# Fitting a helical minibinder to a TetR family regulator

How does a small protein grip a helical surface where greasy side chains lie among charged and polar ones? Covering hydrocarbon is generally favorable, but any polar group covered along with it loses water and needs a new partner. Here the surface belongs to a TetR family transcriptional regulator from Nocardiaceae, and the binder is a two-helix chain of 65 residues. Every structure and outcome below is predicted rather than measured.

Target sequence: MARREEEAKDGRSYGGLSREQRVAQRQTRLIDAALELFGTQGYAATSIERLCAVANVSTRSFYEDMGSREALLIALVNRITSRAVERALESLAKTENEPLSTRVVEGFRAYLAVTCADQRSARVCYVEVVGVSPAVEEWRTEQRRLLSALLVSEAERGVERGEAKPRRFDLFGLAVIGAVNSLAQELVHSTKPDSVVTLDEICDEIAYLVHAGLVYT

Starting binder: MRKPVRGEREIMEKLERYIKELRRLVREAKAGAKRGETFTGFDFIKEFELSQYEMLLRYLRAQLR

Predicted starting complex, target first:
């Protein structure tokens, strides 16, 4: 293993994976280790040495192939949220002929089904990523703005189709995304016996908010 | 191809600008790495953002067909 990785690192291989492919494999192993460790013991409690041990990657390769714990955290969250966005977009395509509120709600359900697929994913996406650094916060802000803009574009299509009246959908989008994040954080923190919250209950609440905000005049 | 509504136009224009700049920065960082410069954590973040933005732009363009 280490011998083949060193060979790929020095250039293109004739009988195996390229250097770029070896880097990608190590990045995948690091991201998988990050899901396990950041998603269970937390980001702050996880050392580079621990990540490397779980990923079976040298510390030199960590710095060369990922650069930092911050970059690794963003890589992990981006992998999950890119998949979640993809599922939401597939849902919008499948529901093209449904009412606007149904399309938006089903899009959020598809998104949350991915990010909250397990406790580790939900914890990383909604809890561990918060307040890590200015760079991570800037990245989070841009991601939320992109999701909000996608929601706004669907609402404006609904106006063109006569399903909604024009309004400040930019504020609506920010409010809904904020509510989704807050409810998902509550799901992650729902460990007390008398305050258990389920994914279905969160999706139902999002549905009520979206429906009221799109169809209320 | 239908005309994009305002929200679609705004996000597509933003994505087009971001993708153009990210491609430039990633290309420069990769060229630097071949010369022995460090490919930093910020450079990896730019690569990850580029992939996501390209996926989203492809979706938005497909909706106009």
């Amino acid at each position: 293993m280490a011998r083949r990785e060193e060979e790929a690192k020095d250039g293109r291989s004739y009988g195996g994976l390229s250097r770029e492919q070896r880097v990608a494999q190590r990045q995948t192993r690091l991201i998988d280790a990050a899901l396990e460790l950041f998603g269970t013991q937390g980001y702050a409690a996880t050392s580079i040495e621990r990540l490397c041990a779980v990923a079976n990657v040298s510390t030199r390769s960590f710095y060369e192939d990922m650069g930092s714990r911050e970059a690794l955290l963003i890589a992990l969250v981006n992998r999950i949220t890119s998949r979640a966005v993809e599922r939401a977009l597939e849902s919008l395509a499948k529901t093209e002929n449904e009412p606007l509120s149904t399309r938006v709600v089903e899009g959020f359900r598809a998104y949350l089904a991915v990010t909250c697929a397990d406790q580790r994913s939900a914890r990383v996406c909604y809890v561990e990523v918060v307040g890590v650094s200015p760079a991570v916060e800037e990245w989070r802000t841009e991601q939320r703005r992109l999701l909000s803009a996608l929601l706004v574009s669907e609402a404006e299509r609904g106006v063109e189709r006569g399903e909604a009246k024009p309004r400040r959908f930019d504020l609506f989008g920010l409010a809904v995304i904020g509510a989704v994040n807050s409810l998902a954080q509550e799901l992650v923190h729902s460990t007390k016996p008398d305050s258990v919250v389920t994914l279905d209950e969160i999706c139902d609440e999002i549905a009520y908010l979206v429906h009221a905000g799109l169809v209320y005049t | 191809m239908r005309k994009p509504v305002r929200g679609e136009r705004e996000i597509m224009e933003k994505l087009e600008r971001y993708i153009k700049e990210l491609r430039r920065l990633v290309r420069e960082a990769k060229a630097g790495a071949k010369r022995g410069e460090t490919f930093t954590g910020f450079d990896f973040i730019k690569e990850f953002e580029l992939s996501q933005y390209e996926m989203l732009l492809r979706y938005l363009r497909a909706q106009l067909r």

Each candidate makes one swap in the template, the best binder so far, and is compared with it.

## Arg6 to Ile

Problem: What happens when Arg6, in the binder's first helix, becomes Ile?

Solution: Predicted binding is weaker. Arg6 lies against the target's Glu156 and forms a salt bridge with it, which isoleucine cannot do. Losing that charge pair is a plausible cause, though the candidate has no reliable pose to inspect. Arg6 stays.

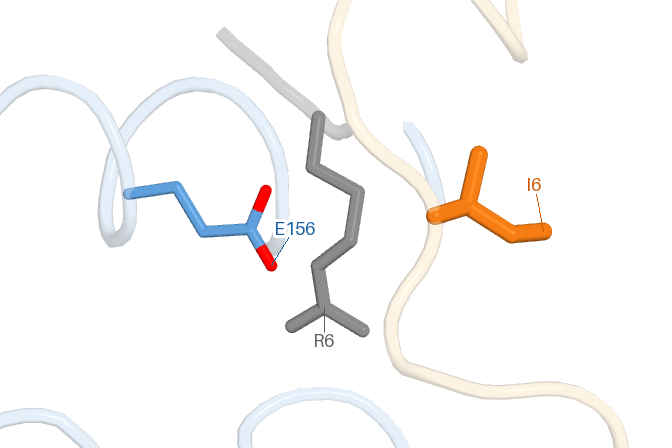
Arg6 to Ile, laid onto the template's pose near target Glu156, with the old side chain gray, the new one orange and the target residue blue. These views use one predicted model apiece and draw its polar contacts as dashes; the text counts only contacts that most of the models share.

## Ile45 to Leu

Problem: Does changing Ile45 to Leu, its isomer, matter in the binder's second helix?

Solution: Predicted affinity decreases. Ile45 rests on the target's Ala71 and Ile74, whereas the leucine candidate cannot be placed with confidence. Since both side chains are hydrophobic, the patch may prefer the shape of isoleucine, which branches closer to the backbone. The template is unchanged.

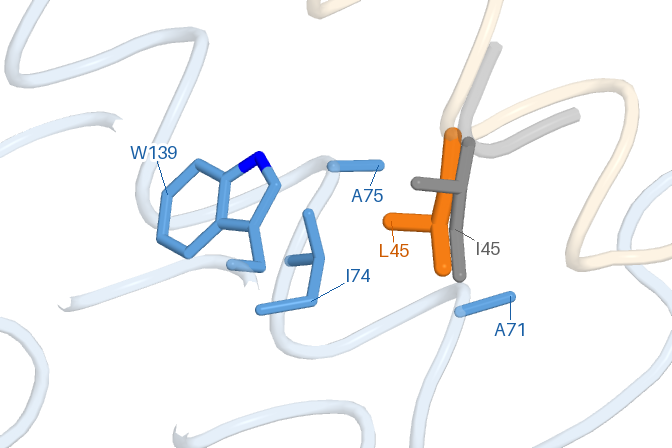
Ile45 to Leu, with target Ala71, Ile74, Ala75 and Trp139.

## Phe48 to Gln

Problem: How does the second helix fare when Phe48 to Gln trades a ring for an amide?

Solution: Computed binding goes up sharply. Phe48 simply leans on the target's Ala75. Glutamine keeps that contact, hydrogen bonds to the Ala75 backbone, and both touches and hydrogen bonds to target Asn78. The amide probably satisfies polar groups that the ring cannot.

Elsewhere, binder Ile11 gains target Leu146 and Leu150, while binder Phe44 leaves target Asp65 and Met66, suggesting a wider resettling. Gln48 enters the template.

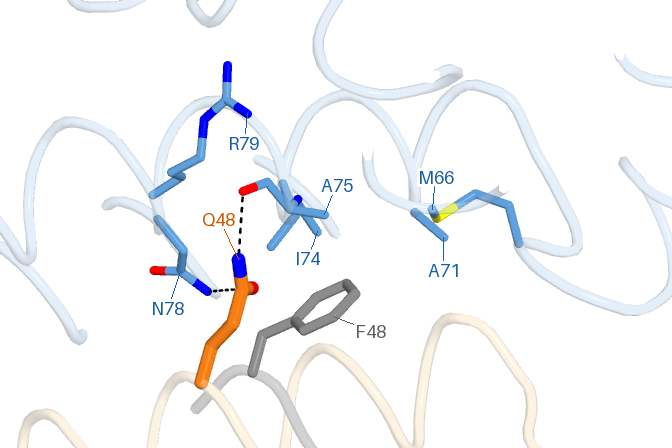
Phe48 to Gln, with target residues including Ala75, Asn78 and Arg79.

## Ile11 to Leu

Problem: What does moving a branch point do in the first helix, as Ile11 becomes Leu?

Solution: Predicted binding is stronger. Isoleucine touches the target's Leu146, Ala149 and Leu150, and leucine keeps only the latter two, so local contacts alone do not explain the gain. Farther away, backbone hydrogen bonds appear from binder Glu37 to target Arg19 and from binder Gly41 to target Asp65. Perhaps leucine lets the whole binder sit better. Leu11 is carried forward with Gln48.

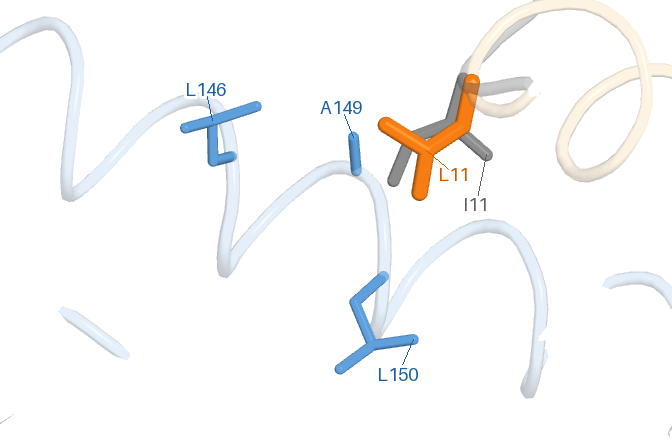
Ile11 to Leu, beside target Leu146, Ala149 and Leu150.

## Leu11 to Trp

Problem: How does the same position respond to a large aromatic, Leu11 to Trp?

Solution: The candidate is predicted to bind far more weakly. Tryptophan keeps target Ala149 and reaches Leu146 but loses Leu150. The binder's Lys14 and Tyr18 also lose their salt bridge and hydrogen bond to target Glu142. The bulky ring may push the helix out of position. Leu11 remains.

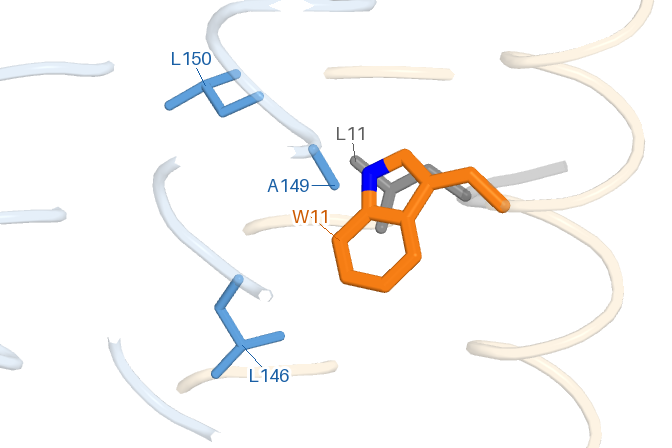
Leu11 to Trp, beside target Leu146, Ala149 and Leu150.

## Gly7 to Leu

Problem: What follows from adding a side chain early in the first helix, with Gly7 to Leu?

Solution: Predicted affinity decreases steeply. The Gly7 backbone hydrogen bonds to target Glu156. Leucine touches target Val152 and Glu156, but that bond disappears, as do the contacts of binder Glu8 with target Ser153 and binder Leu11 with target Leu150. Glycine seems to allow a close approach that leucine obstructs, and the template keeps it.

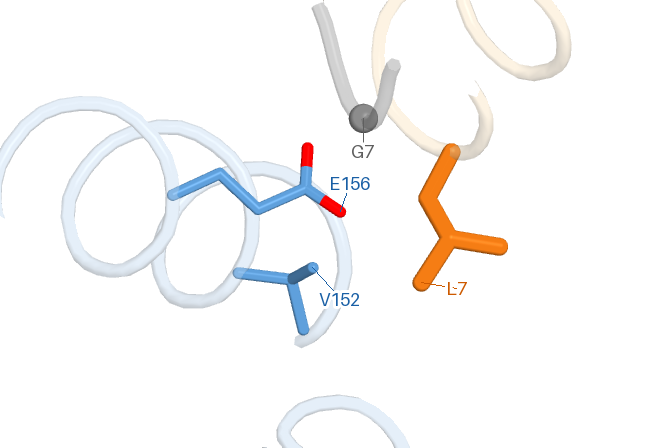
Gly7 to Leu, with target Val152 and Glu156.

## Gly41 to Ala

Problem: Does one methyl group, from Gly41 to Ala in the second helix, make a difference?

Solution: Computed binding goes down. Gly41 makes a backbone-to-backbone hydrogen bond with target Asp65. Alanine exchanges it for contact with target Met66, and binder Ala33 loses its backbone bond to target Arg19. Even a methyl appears to disturb the local fit, so Gly41 stays.

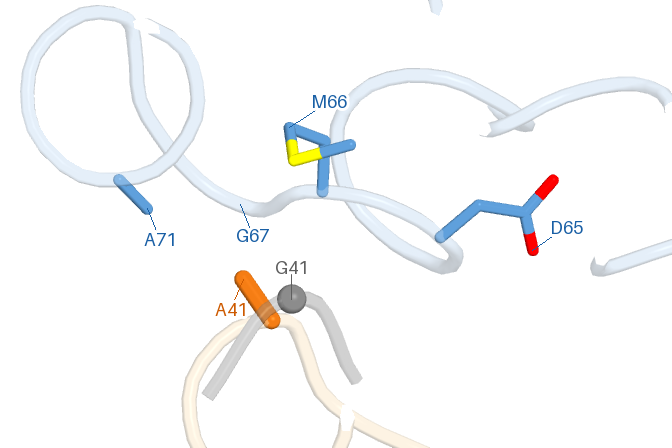
Gly41 to Ala, with target Asp65, Met66, Gly67 and Ala71.

## Thr40 to Leu

Problem: What if Thr40 to Leu makes the binder's connecting loop greasier?

Solution: Predicted binding is about the same. Threonine only grazes target Gln27, Glu64 and Asp65, and leucine is similarly marginal near Glu64 and Met66, probably burying little surface. The backbone bonds from binder Glu37 and Gly41 vanish without evident cost, so neither seems decisive alone. The swap is not kept.

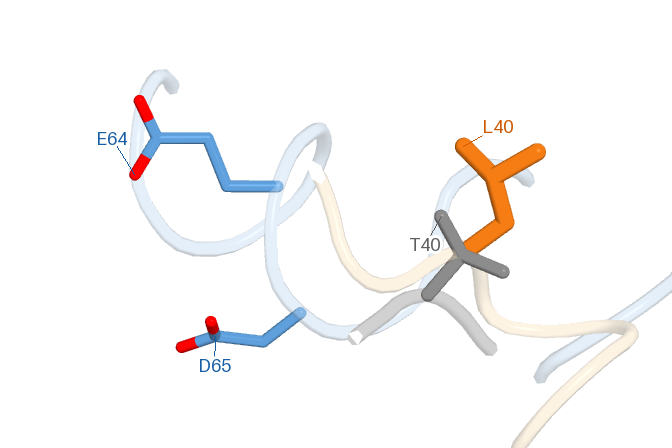
Thr40 to Leu, near target Glu64 and Asp65.

## Lys34 to Glu

Problem: How does a charge reversal late in the first helix, Lys34 to Glu, play out?

Solution: Predicted affinity hardly moves. Lysine makes only glancing contact with target Glu20. Glutamate puts a like charge nearby, and binder Glu47 also comes close to Glu20. Water may screen the repulsion at this edge. The template retains Lys34.

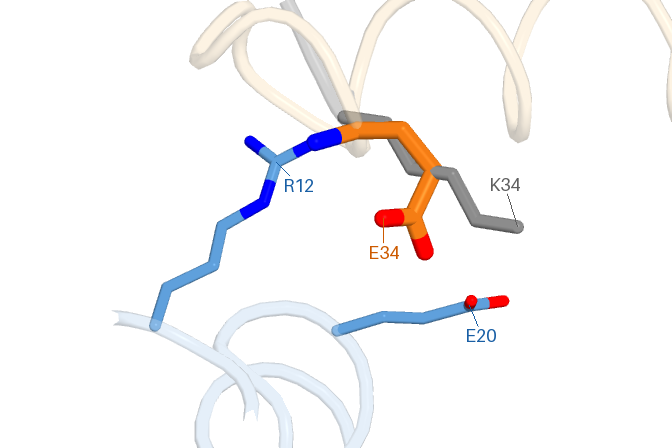
Lys34 to Glu, with target Arg12 and Glu20.

## Glu37 to Phe

Problem: What is the effect of putting a ring in the connecting loop, with Glu37 to Phe?

Solution: Computed binding stays about level. Glu37 bonds to target Arg19 through its backbone, while phenylalanine finds no lasting partner. A hydrophobic ring presumably offers little without a surface to cover. Glu37 stays.

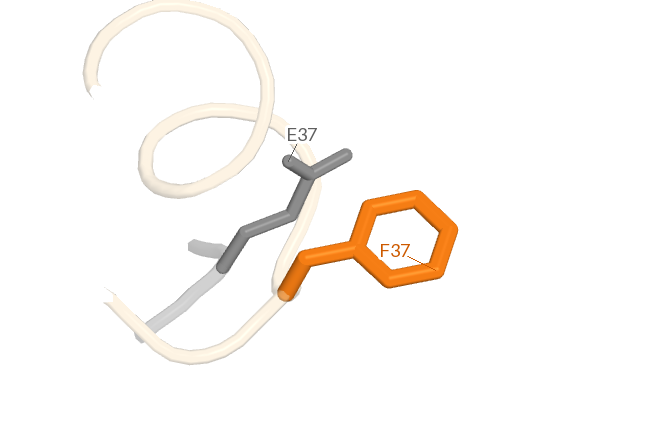
Glu37 to Phe, with no target residue near enough to draw.

## Arg2 to Gln

Problem: What comes of removing a charge near the binder's amino terminus, by changing Arg2 to Gln?

Solution: The candidate is predicted to bind about as tightly as the template. Arg2 lies against the like-charged target Arg157. Glutamine hydrogen bonds to that residue, as does the backbone of binder Lys3, but binder Glu8 loses its packing there. These changes may cancel, or the terminus may matter little. Arg2 remains.

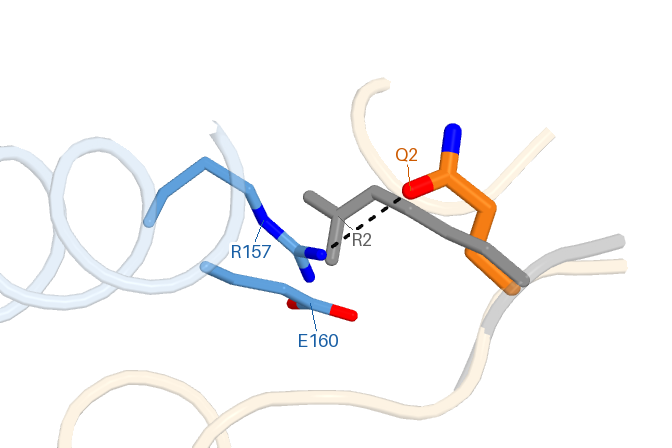
Arg2 to Gln, near target Arg157 and Glu160.

## Gly41 to Phe

Problem: What does a much larger side chain do when binder Gly41 becomes Phe?

Solution: Predicted binding is weaker. The backbone bond to target Asp65 survives, and the ring reaches target Gln27, Ile31, Met66, Ala71, Leu72 and Ala75. However, the binder's Ala33, Thr38 and Ile45 lose contacts with the target's Arg19, Glu64 and Ala71, respectively. Taken with alanine, this suggests that a side chain here displaces its neighbors, whether or not the Asp65 bond holds. Glycine is retained.

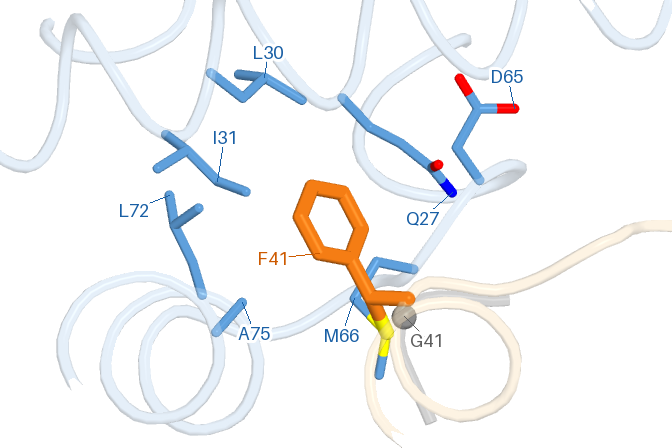
Gly41 to Phe, among target residues including Gln27, Ile31, Asp65 and Met66.

## Gly7 to Ile

Problem: How does the first helix take a beta-branched residue, in Gly7 to Ile?

Solution: Computed binding goes down a long way. Isoleucine meets target Val152, Ser153 and Glu156, but the backbone bond to Glu156 is lost, and binder Leu11 again parts from target Leu150. Both bulky replacements point to a shortage of room. Gly7 stays.

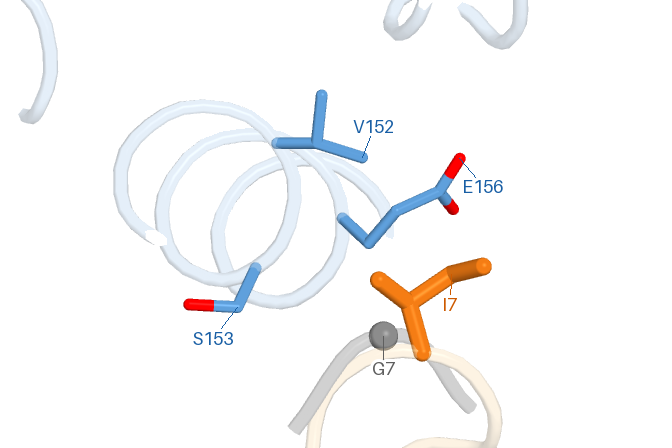
Gly7 to Ile, with target Val152, Ser153 and Glu156.

## Gln52 to Ser

Problem: What happens when Gln52 to Ser shortens a polar side chain in the second helix?

Solution: Predicted affinity is essentially unchanged. In this template, glutamine merely brushes target Thr81, Ser82, Val85 and Gln143, and serine brushes only Ser82. Binder Tyr53 gains a hydrogen bond to target Gln143. Position 52 apparently bears little load, and the swap is set aside.

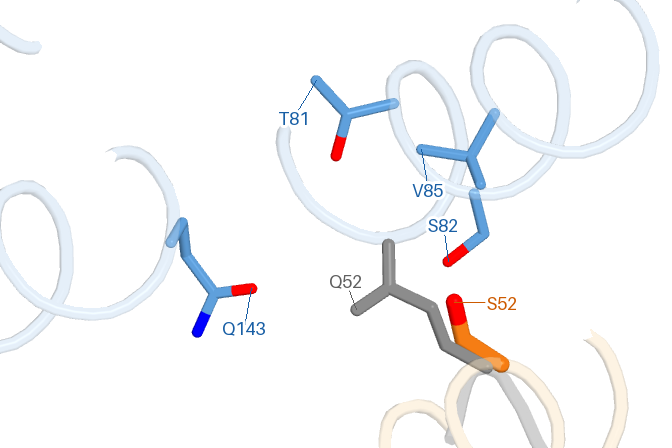
Gln52 to Ser, with target Thr81, Ser82, Val85 and Gln143.

## Phe44 to Leu

Problem: How does a smaller hydrophobic residue fare in the second helix, with Phe44 to Leu?

Solution: Predicted affinity increases. In the template, Phe44 touches target Gln27, Ile31 and Ala75, whereas leucine keeps only Gln27. New hydrogen bonds join the binder's Phe39 backbone to target Gln27 and binder Glu49 to target Asn78, although some packing is lost elsewhere. The smaller residue may let nearby polar groups meet. Leu44 joins the template.

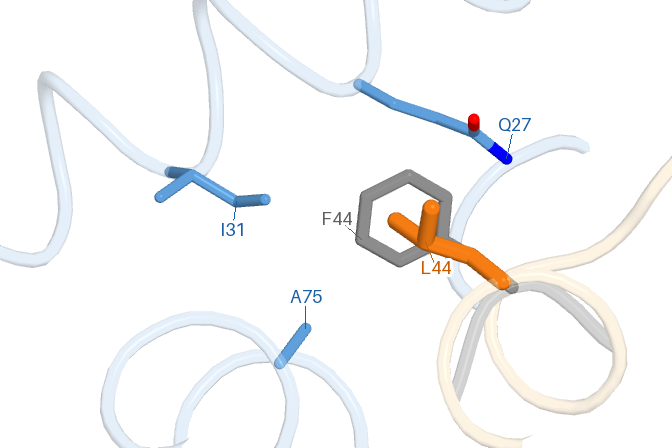
Phe44 to Leu, with target Gln27, Ile31 and Ala75.

## What does this target want?

The best design combines Phe48 to Gln, Ile11 to Leu and Phe44 to Leu. It is predicted to bind far more tightly than the start, with a confidently modelled interface.

Final binder: MRKPVRGERELMEKLERYIKELRRLVREAKAGAKRGETFTGFDLIKEQELSQYEMLLRYLRAQLR

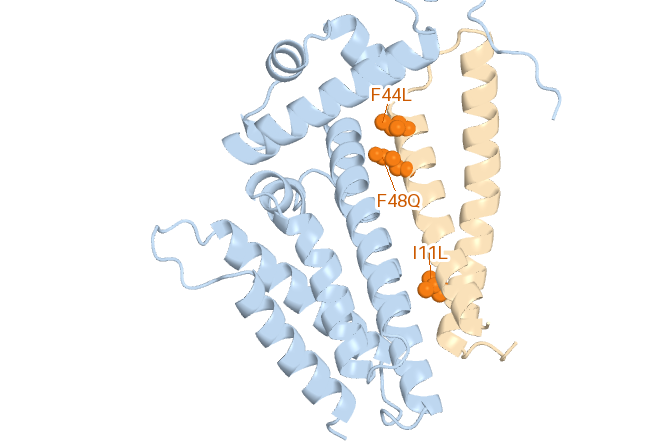
The final complex, with the target pale blue, the binder pale orange and the side chains that differ from the start as orange spheres.

Along the binder's first helix, the predictions favor a close fit: glycine at 7 against target Glu156, and leucine at 11 on target Ala149 and Leu150. Arginine is preferred to isoleucine at 6, although its starting salt bridge is not evident in the final model. Binder Glu8 and Lys14 pair with target Arg157 and Glu142, but no swap tests them.

Along the second helix, the predictions favor glycine at 41, leucine over phenylalanine at 44, isoleucine over leucine at 45 and, above all, glutamine at 48 to hydrogen bond with target Ala75 and Asn78. Binder Tyr53, Leu56 and Tyr59, also untested, cover hydrophobic target residues including Leu146 and Leu89. The swaps at binder positions 2, 34, 37, 40 and 52 make little difference.

The predictions disfavor bulky residues at 7, even a methyl at 41, and tryptophan at 11. In each case the larger side chain finds new contacts while its neighbors lose theirs, so a swap is best judged across the whole interface.